# Tuning a nanobody against a FeoA-like domain

The nanobody covered a surface made mostly of strands, bordered by helices and loops, on a ferrous iron transporter FeoA-like domain-containing protein from Eubacteriales. The patch ran from the target's N-terminus across a nearby strand to the loops beyond it.

Target sequence: MIMPMTAAKEGNIVQVKAIAKKDGLTKRLSELGIISGNHIKIIKNDGRSLIVAIEESRFALDNNLAKDIMIAI

Starting nanobody: QVQLVESGGGVVQPGRSLRLSCAASGFISDIYMMGWYRQAPGKQRELVASIIIRNGETNYADSVKGRFTISRDNSKNTMYLQMNSLKPEDTAVYYCATLDYDPDTNLYFAHWGQGTQVTVSS

In silico complex, binder last:
């Protein structure tokens, strides 16, 4: 199933499938390691923002950014 | 640039049916997946139904299984969602989406339509 990251459940490991095509978004997300094929652990999702783990690092993503990331579960 | 236009939404009584259409236009080089998503007020956008183009594999949300059917017509670049036995809980804005593969970058990109309102109420 493929869905926006904002719908992801806490504790799940998800695969990034696609990113919405917007100016500058791809570069910013790729610098964080958020690219097609990579796996991300959902640490927290409070409905306004997410905390995700990518390898050894954690990042906060707001809903405006997270809604543009499509994940596979 | 891919453009997606949804149509077929409306206001219907519980138990009735609607058929949504999604017309794709513009350059589409390598579609991986087409799907329907919905967002009710105050909720996150959720998967309703999807189809993987290469093998025809479909996925449905549990809440719509047995009631909704995704299909497509390659000759018209059109995807459909047949919605039977509609319930008030199905009230939402329905979006069609595509995931396209870009061989130049080896990345997948999502494209979204503007949405069509479906309201199920007495």
């Amino acid at each position: 199933m493929i869905m926006p990251m904002t719908a992801a459940k806490e504790g799940n490991i998800v695969q990034v499938k696609a990113i919405a095509k917007k100016d500058g978004l791809t570069k910013r997300l790729s610098e964080l390691g958020i690219i097609s094929g990579n796996h991300i652990k959902i640490i927290k999702n409070d409905g306004r923002s997410l905390i995700v783990a990518i390898e050894e690092s954690r990042f906060a993503l707001d809903n405006n950014l997270a809604k543009d990331i499509m994940i596979a579960i | 640039q891919v453009q997606l236009v949804e149509s077929g939404g409306g206001v219907v009584q519980p138990g009735r049916s609607l058929r949504l259409s999604c017309a794709a236009s513009g350059f589409i080089s390598d579609i991986y997946m087409m799907g329907w998503y919905r967002q009710a007020p105050g909720k996150q956008r959720e998967l309703v139904a999807s189809i993987i183009i290469r093998n025809g594999e479909t996925n449905y949300a549990d809440s719509v299984k047995g009631r909704f059917t995704i299909s497509r017509d390659n000759s018209k670049n059109t995807m459909y969602l047949q919605m039977n036995s509609l319930k008030p809980e199905d009230t939402a804005v329905y979006y069609c989406a595509t995931l396209d593969y870009d061989p130049d970058t080896n990345l997948y990109f999502a494209h979204w339509g503007q949405g069509t309102q479906v309201t199920v109420s007495s």

In the starting design, with each chain numbered sequentially, the binder's CDR1 residues Tyr32 and Met33 rested on target Lys17 and Ile2, respectively, while Asn59 of CDR2 met Met1. In CDR3, Leu99 touched target Ile2, Lys17 and Ala18, Phe109 lay against Lys21, and Tyr108 and Ala110 made backbone hydrogen bonds with Ile19. Framework residues completed the interface. All structures here were computed, and every effect on binding is a prediction drawn from them, not a measurement.

## 1. Tyrosine in place of Leu99

The variant with tyrosine in place of Leu99 was predicted to bind far worse than the starting design, which remained the current lead. Leucine had fitted against target Ile2, Lys17 and Ala18, whereas the variant could not be placed reliably on the target. A rigid aromatic ring may have been too bulky for this space.

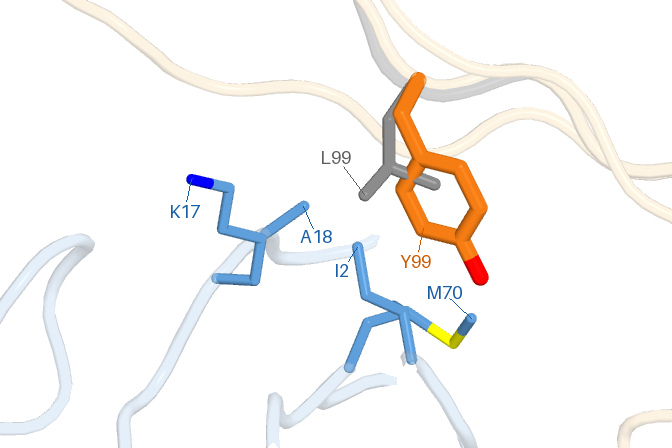
Tyrosine (orange) in place of Leu99 (gray), overlaid on the earlier pose, with target Ile2, Lys17, Ala18 and Met70 in blue. Each close-up shows one of several predicted models, with close polar atoms joined by dashes; the text goes by what most predictions agree on, which may be fewer bonds.

## 2. Arginine in place of Met33

Arginine in place of Met33 led to a large loss of predicted affinity. The CDR1 methionine had made a nonpolar contact with target Ile2, and no dependable complex emerged with arginine. Burying a charge beside a hydrocarbon side chain is costly, which offers a likely explanation.

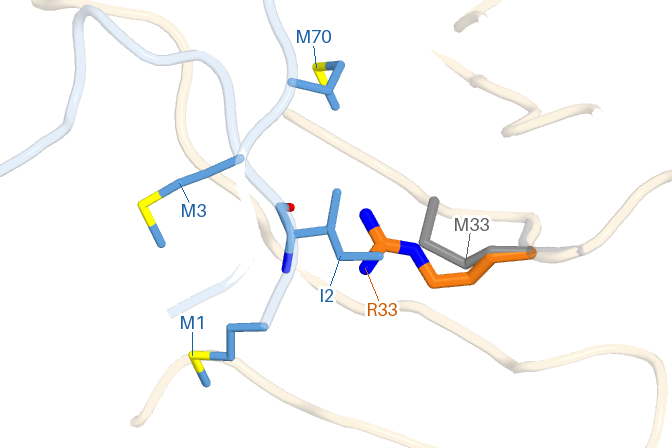
Arginine in place of Met33, overlaid on the earlier pose beside target Met1, Ile2, Met3 and Met70.

## 3. Aspartate in place of Leu99

When aspartate in place of Leu99 was assessed, modelled binding was much weaker than that of the current lead. The binding geometry became uncertain. Short and charged, aspartate probably could not replace leucine's hydrophobic contact with target Ile2 and Ala18, even with the positive Lys17 nearby.

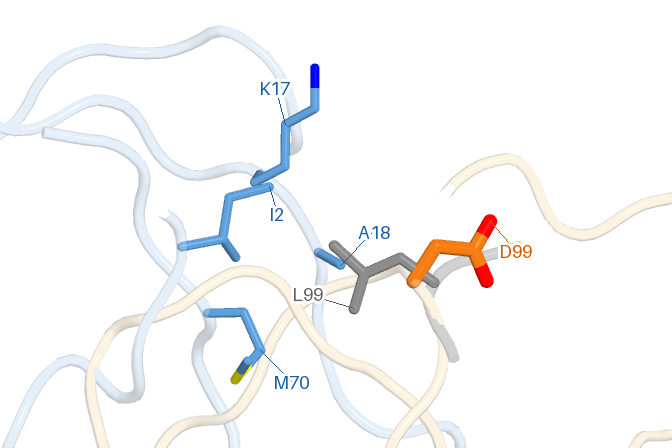
Aspartate in place of Leu99, superimposed on the earlier pose near target Ile2, Lys17, Ala18 and Met70.

## 4. Alanine in place of Met33

Alanine in place of Met33 produced far weaker predicted binding, with no trustworthy arrangement of the two proteins. Alanine is nonpolar, but its methyl group probably fell short of target Ile2. Together with the arginine result, this suggested that the position needed both reach and hydrophobic character.

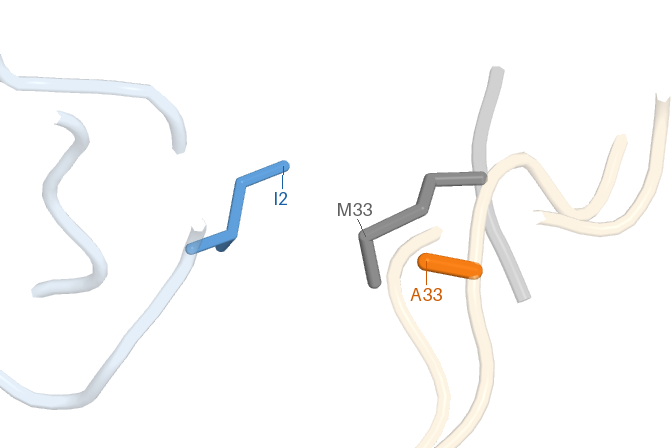
Alanine in place of Met33, shown with target Ile2.

## 5. Tyrosine in place of His111

With tyrosine in place of His111, the binder was predicted to outbind the current lead, and the mutation was carried forward. The CDR3 histidine had made no consistent contact with the target. Tyrosine only grazed target Lys21, while binder Asn59 loosened its contact with Met1. An aromatic ring can lie favorably along a lysine side chain, but so faint a contact did not clearly explain the gain.

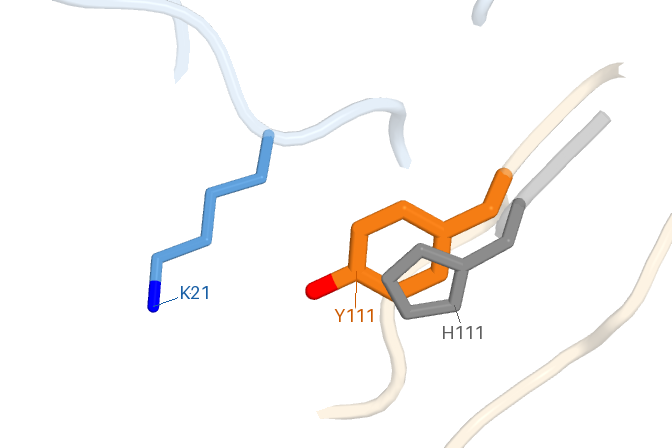
Tyrosine in place of His111, shown with target Lys21.

## 6. Leucine in place of Ala110

The variant with leucine in place of Ala110 was expected to bind about as well as the current lead, and it was not kept. Leucine preserved the backbone hydrogen bond to target Ile19 and added contacts with Asp68 and Met70, while binder Trp112 gained a hydrogen bond to Asp68. However, binder Tyr108 lost its backbone bond to Ile19, so gains and losses may have cancelled.

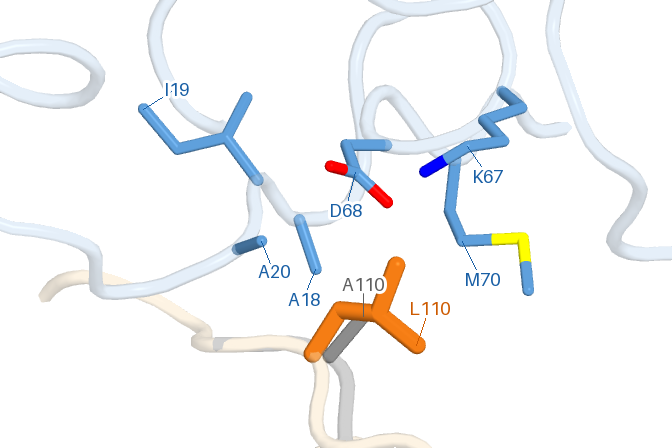
Leucine in place of Ala110, among target Ala18, Ile19, Ala20, Lys67, Asp68 and Met70.

## 7. Glutamine in place of Tyr108

Glutamine in place of Tyr108 brought a steep fall in predicted affinity. Like tyrosine, it touched target Ala18 and paired with the backbone of Ile19. But the hydrogen bond from its own backbone to target Ser36 disappeared, as did a contact between framework Arg45 and target Pro4. The larger, less polar tyrosine may have helped to seat this stretch of CDR3.

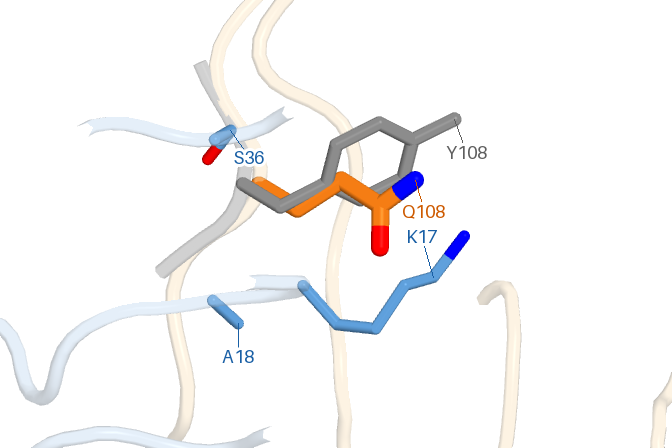
Glutamine in place of Tyr108, beside target Lys17, Ala18 and Ser36.

## 8. Arginine in place of Met33, alongside Tyr111

Arginine in place of Met33 was assessed again, now with Tyr111 present, and computed binding was far weaker than that of the current lead. As before, exchanging the methionine that lay on target Ile2 for a charged residue left no convincing complex. The mutation in CDR3 did not compensate.

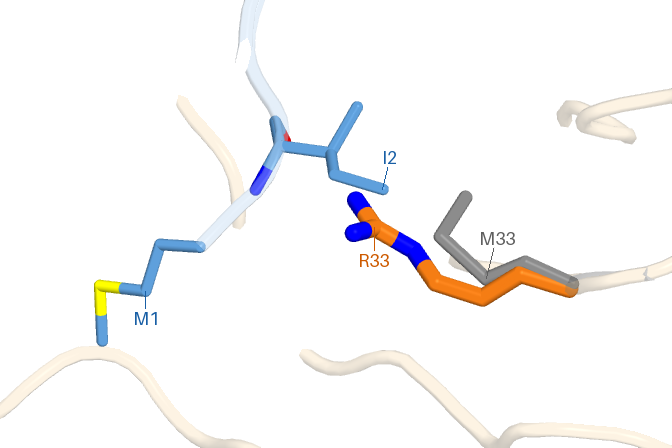
Arginine in place of Met33, overlaid on the earlier pose next to target Met1 and Ile2.

## 9. Tryptophan in place of Asn59

Tryptophan in place of Asn59 produced much weaker modelled binding. In the current lead, this CDR2 asparagine only brushed target Met1, yet the variant had no well-defined position on the target. The large ring may have crowded its surroundings, since a light contact does not guarantee spare room.

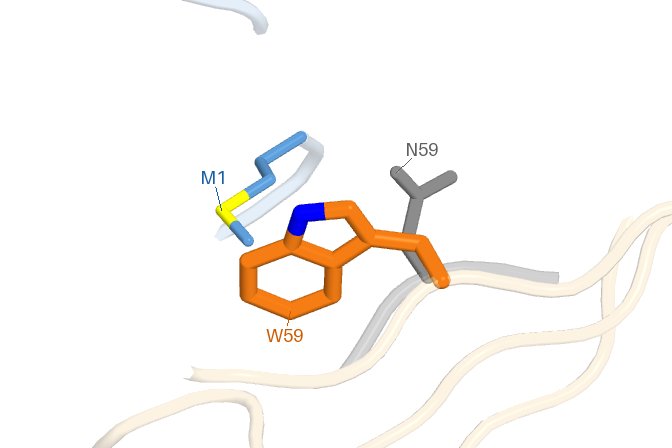
Tryptophan in place of Asn59, superimposed on the earlier pose beside target Met1.

## 10. Tyrosine in place of Leu99, alongside Tyr111

With tyrosine in place of Leu99, the binder was again predicted to fall far short of the current lead. Leucine by now touched target Met70 as well as Ile2, Lys17 and Ala18. Tyrosine once more gave no reliable pose, consistent with a space too confined for its ring.

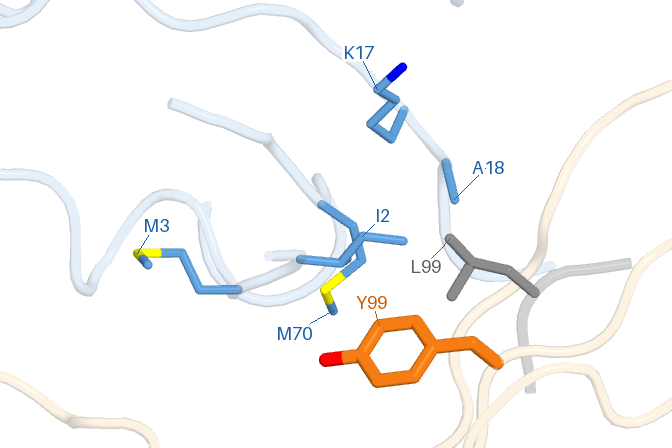
Tyrosine in place of Leu99, among target Ile2, Met3, Lys17, Ala18 and Met70.

## 11. Methionine in place of Ala110

The variant with methionine in place of Ala110 was predicted to bind worse. Methionine kept alanine's backbone bond to target Ile19 and spread over Ala18, Ile19, Ala20 and Met70. Meanwhile, binder Tyr108 lost its backbone bond to Ile19, as in step 6, and binder Arg45 also came off target Pro4. That further disturbance may explain why methionine fared worse than leucine.

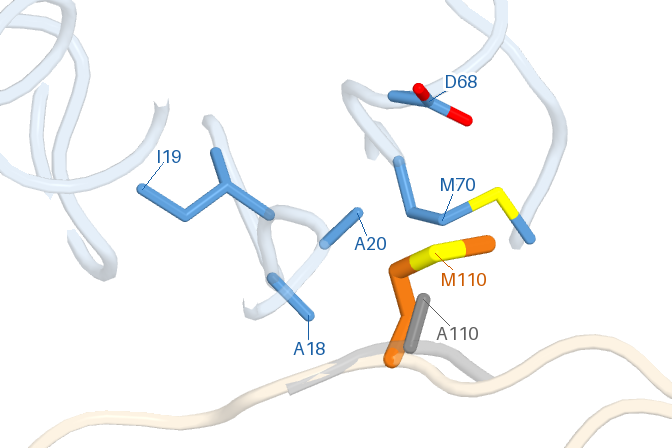
Methionine in place of Ala110, with target Ala18, Ile19, Ala20, Asp68 and Met70.

## 12. Glutamate in place of Tyr108

Glutamate in place of Tyr108 led to a large drop in computed affinity. Tyrosine had engaged target Ala18, Ile19 and Ser36, but the variant's placement was too uncertain to assign contacts. As with glutamine, a strongly polar side chain seemed poorly suited to covering Ala18.

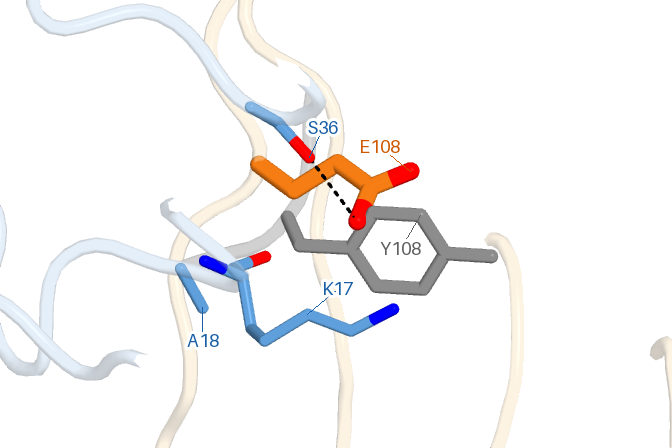
Glutamate in place of Tyr108, near target Lys17, Ala18 and Ser36.

## 13. Valine in place of Tyr32

For valine in place of Tyr32, predicted binding was much weaker than that of the current lead. The CDR1 tyrosine had leaned on target Lys17, whereas valine made no lasting target contact, probably because it was too short. Binder Asn59 settled back onto target Met1, but this did not make up the loss.

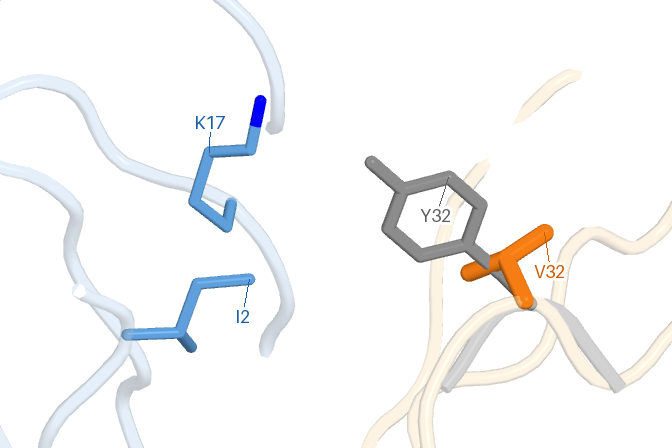
Valine in place of Tyr32, shown with target Ile2 and Lys17.

## 14. Isoleucine in place of Leu99

Isoleucine in place of Leu99 produced tighter predicted binding, and it joined Tyr111 in the current lead. It kept leucine's contacts with target Ile2 and Ala18 but gave up Lys17 and Met70, while binder Asn59 regained firm contact with Met1. The two side chains are equal in size and differ in where they branch, so the gain plausibly came from a better-fitting shape.

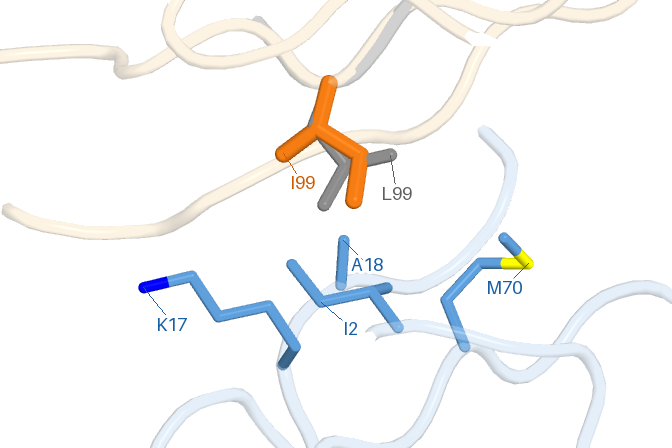
Isoleucine in place of Leu99, among target Ile2, Lys17, Ala18 and Met70.

## 15. Methionine in place of Tyr108

With methionine in place of Tyr108, the binder was predicted to roughly match the current lead, and tyrosine stayed. Tyrosine now lay against target Lys17, Ala18 and Ser36. Methionine retained the Lys17 and Ala18 contacts and the backbone hydrogen bond to Ser36, while binder Phe109 gained contact with target Ile19. Set beside glutamine and glutamate, this suggested that nonpolar bulk mattered more here than the ring itself.

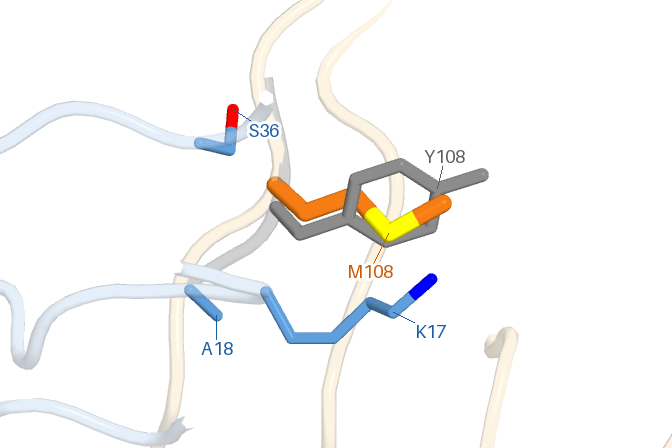
Methionine in place of Tyr108, beside target Lys17, Ala18 and Ser36.

## 16. Arginine in place of Phe109

Arginine in place of Phe109 caused a large loss of predicted affinity and was not kept. The CDR3 phenylalanine had rested on target Lys21, and the variant yielded no credible bound structure. Losing the ring and bringing a positive charge close to the lysine may both have contributed.

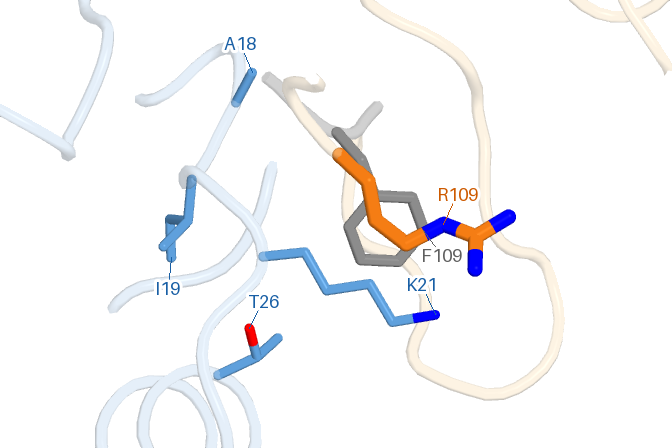
Arginine in place of Phe109, with target Ala18, Ile19, Lys21 and Thr26.

## What the target wants from a binder

The best design, from step 14, carried isoleucine in place of Leu99 and tyrosine in place of His111. It was predicted to bind far better than the start, and its interface was modelled with moderate confidence.

Final nanobody: QVQLVESGGGVVQPGRSLRLSCAASGFISDIYMMGWYRQAPGKQRELVASIIIRNGETNYADSVKGRFTISRDNSKNTMYLQMNSLKPEDTAVYYCATIDYDPDTNLYFAYWGQGTQVTVSS

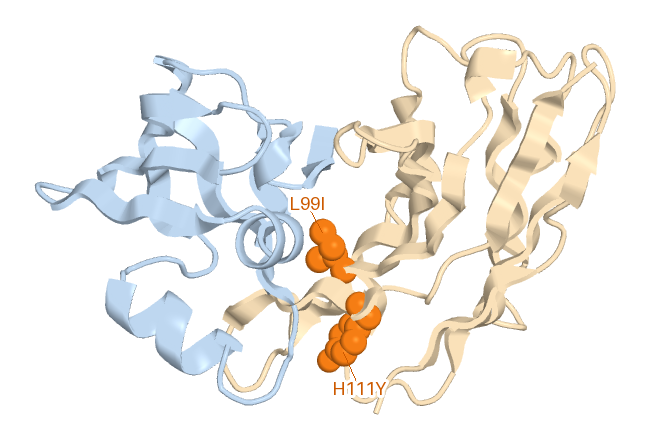
The final complex, with the target in pale blue, the binder in pale orange, and the side chains of binder Ile99 and Tyr111 as orange spheres.

The predictions favored well-fitted nonpolar side chains over target Ile2 and Ala18: methionine at binder position 33, isoleucine at 99, and tyrosine or methionine at 108. They also favored aromatic rings against the target's lysines, with Tyr32 on Lys17 and both Phe109 and Tyr111 on Lys21. Alanine sufficed at binder position 110, where the backbone bonded to target Ile19. Framework Tyr37, Gln44, Leu47 and Trp112 also supported the modelled interface, although they were never varied.

The predictions disfavored the charged residues tried at binder positions 33, 99, 108 and 109, glutamine at 108, and shorter side chains at 32 and 33. They also argued against large rings at 59 and 99, and offered no reward for extra bulk at 110, despite the contacts it added.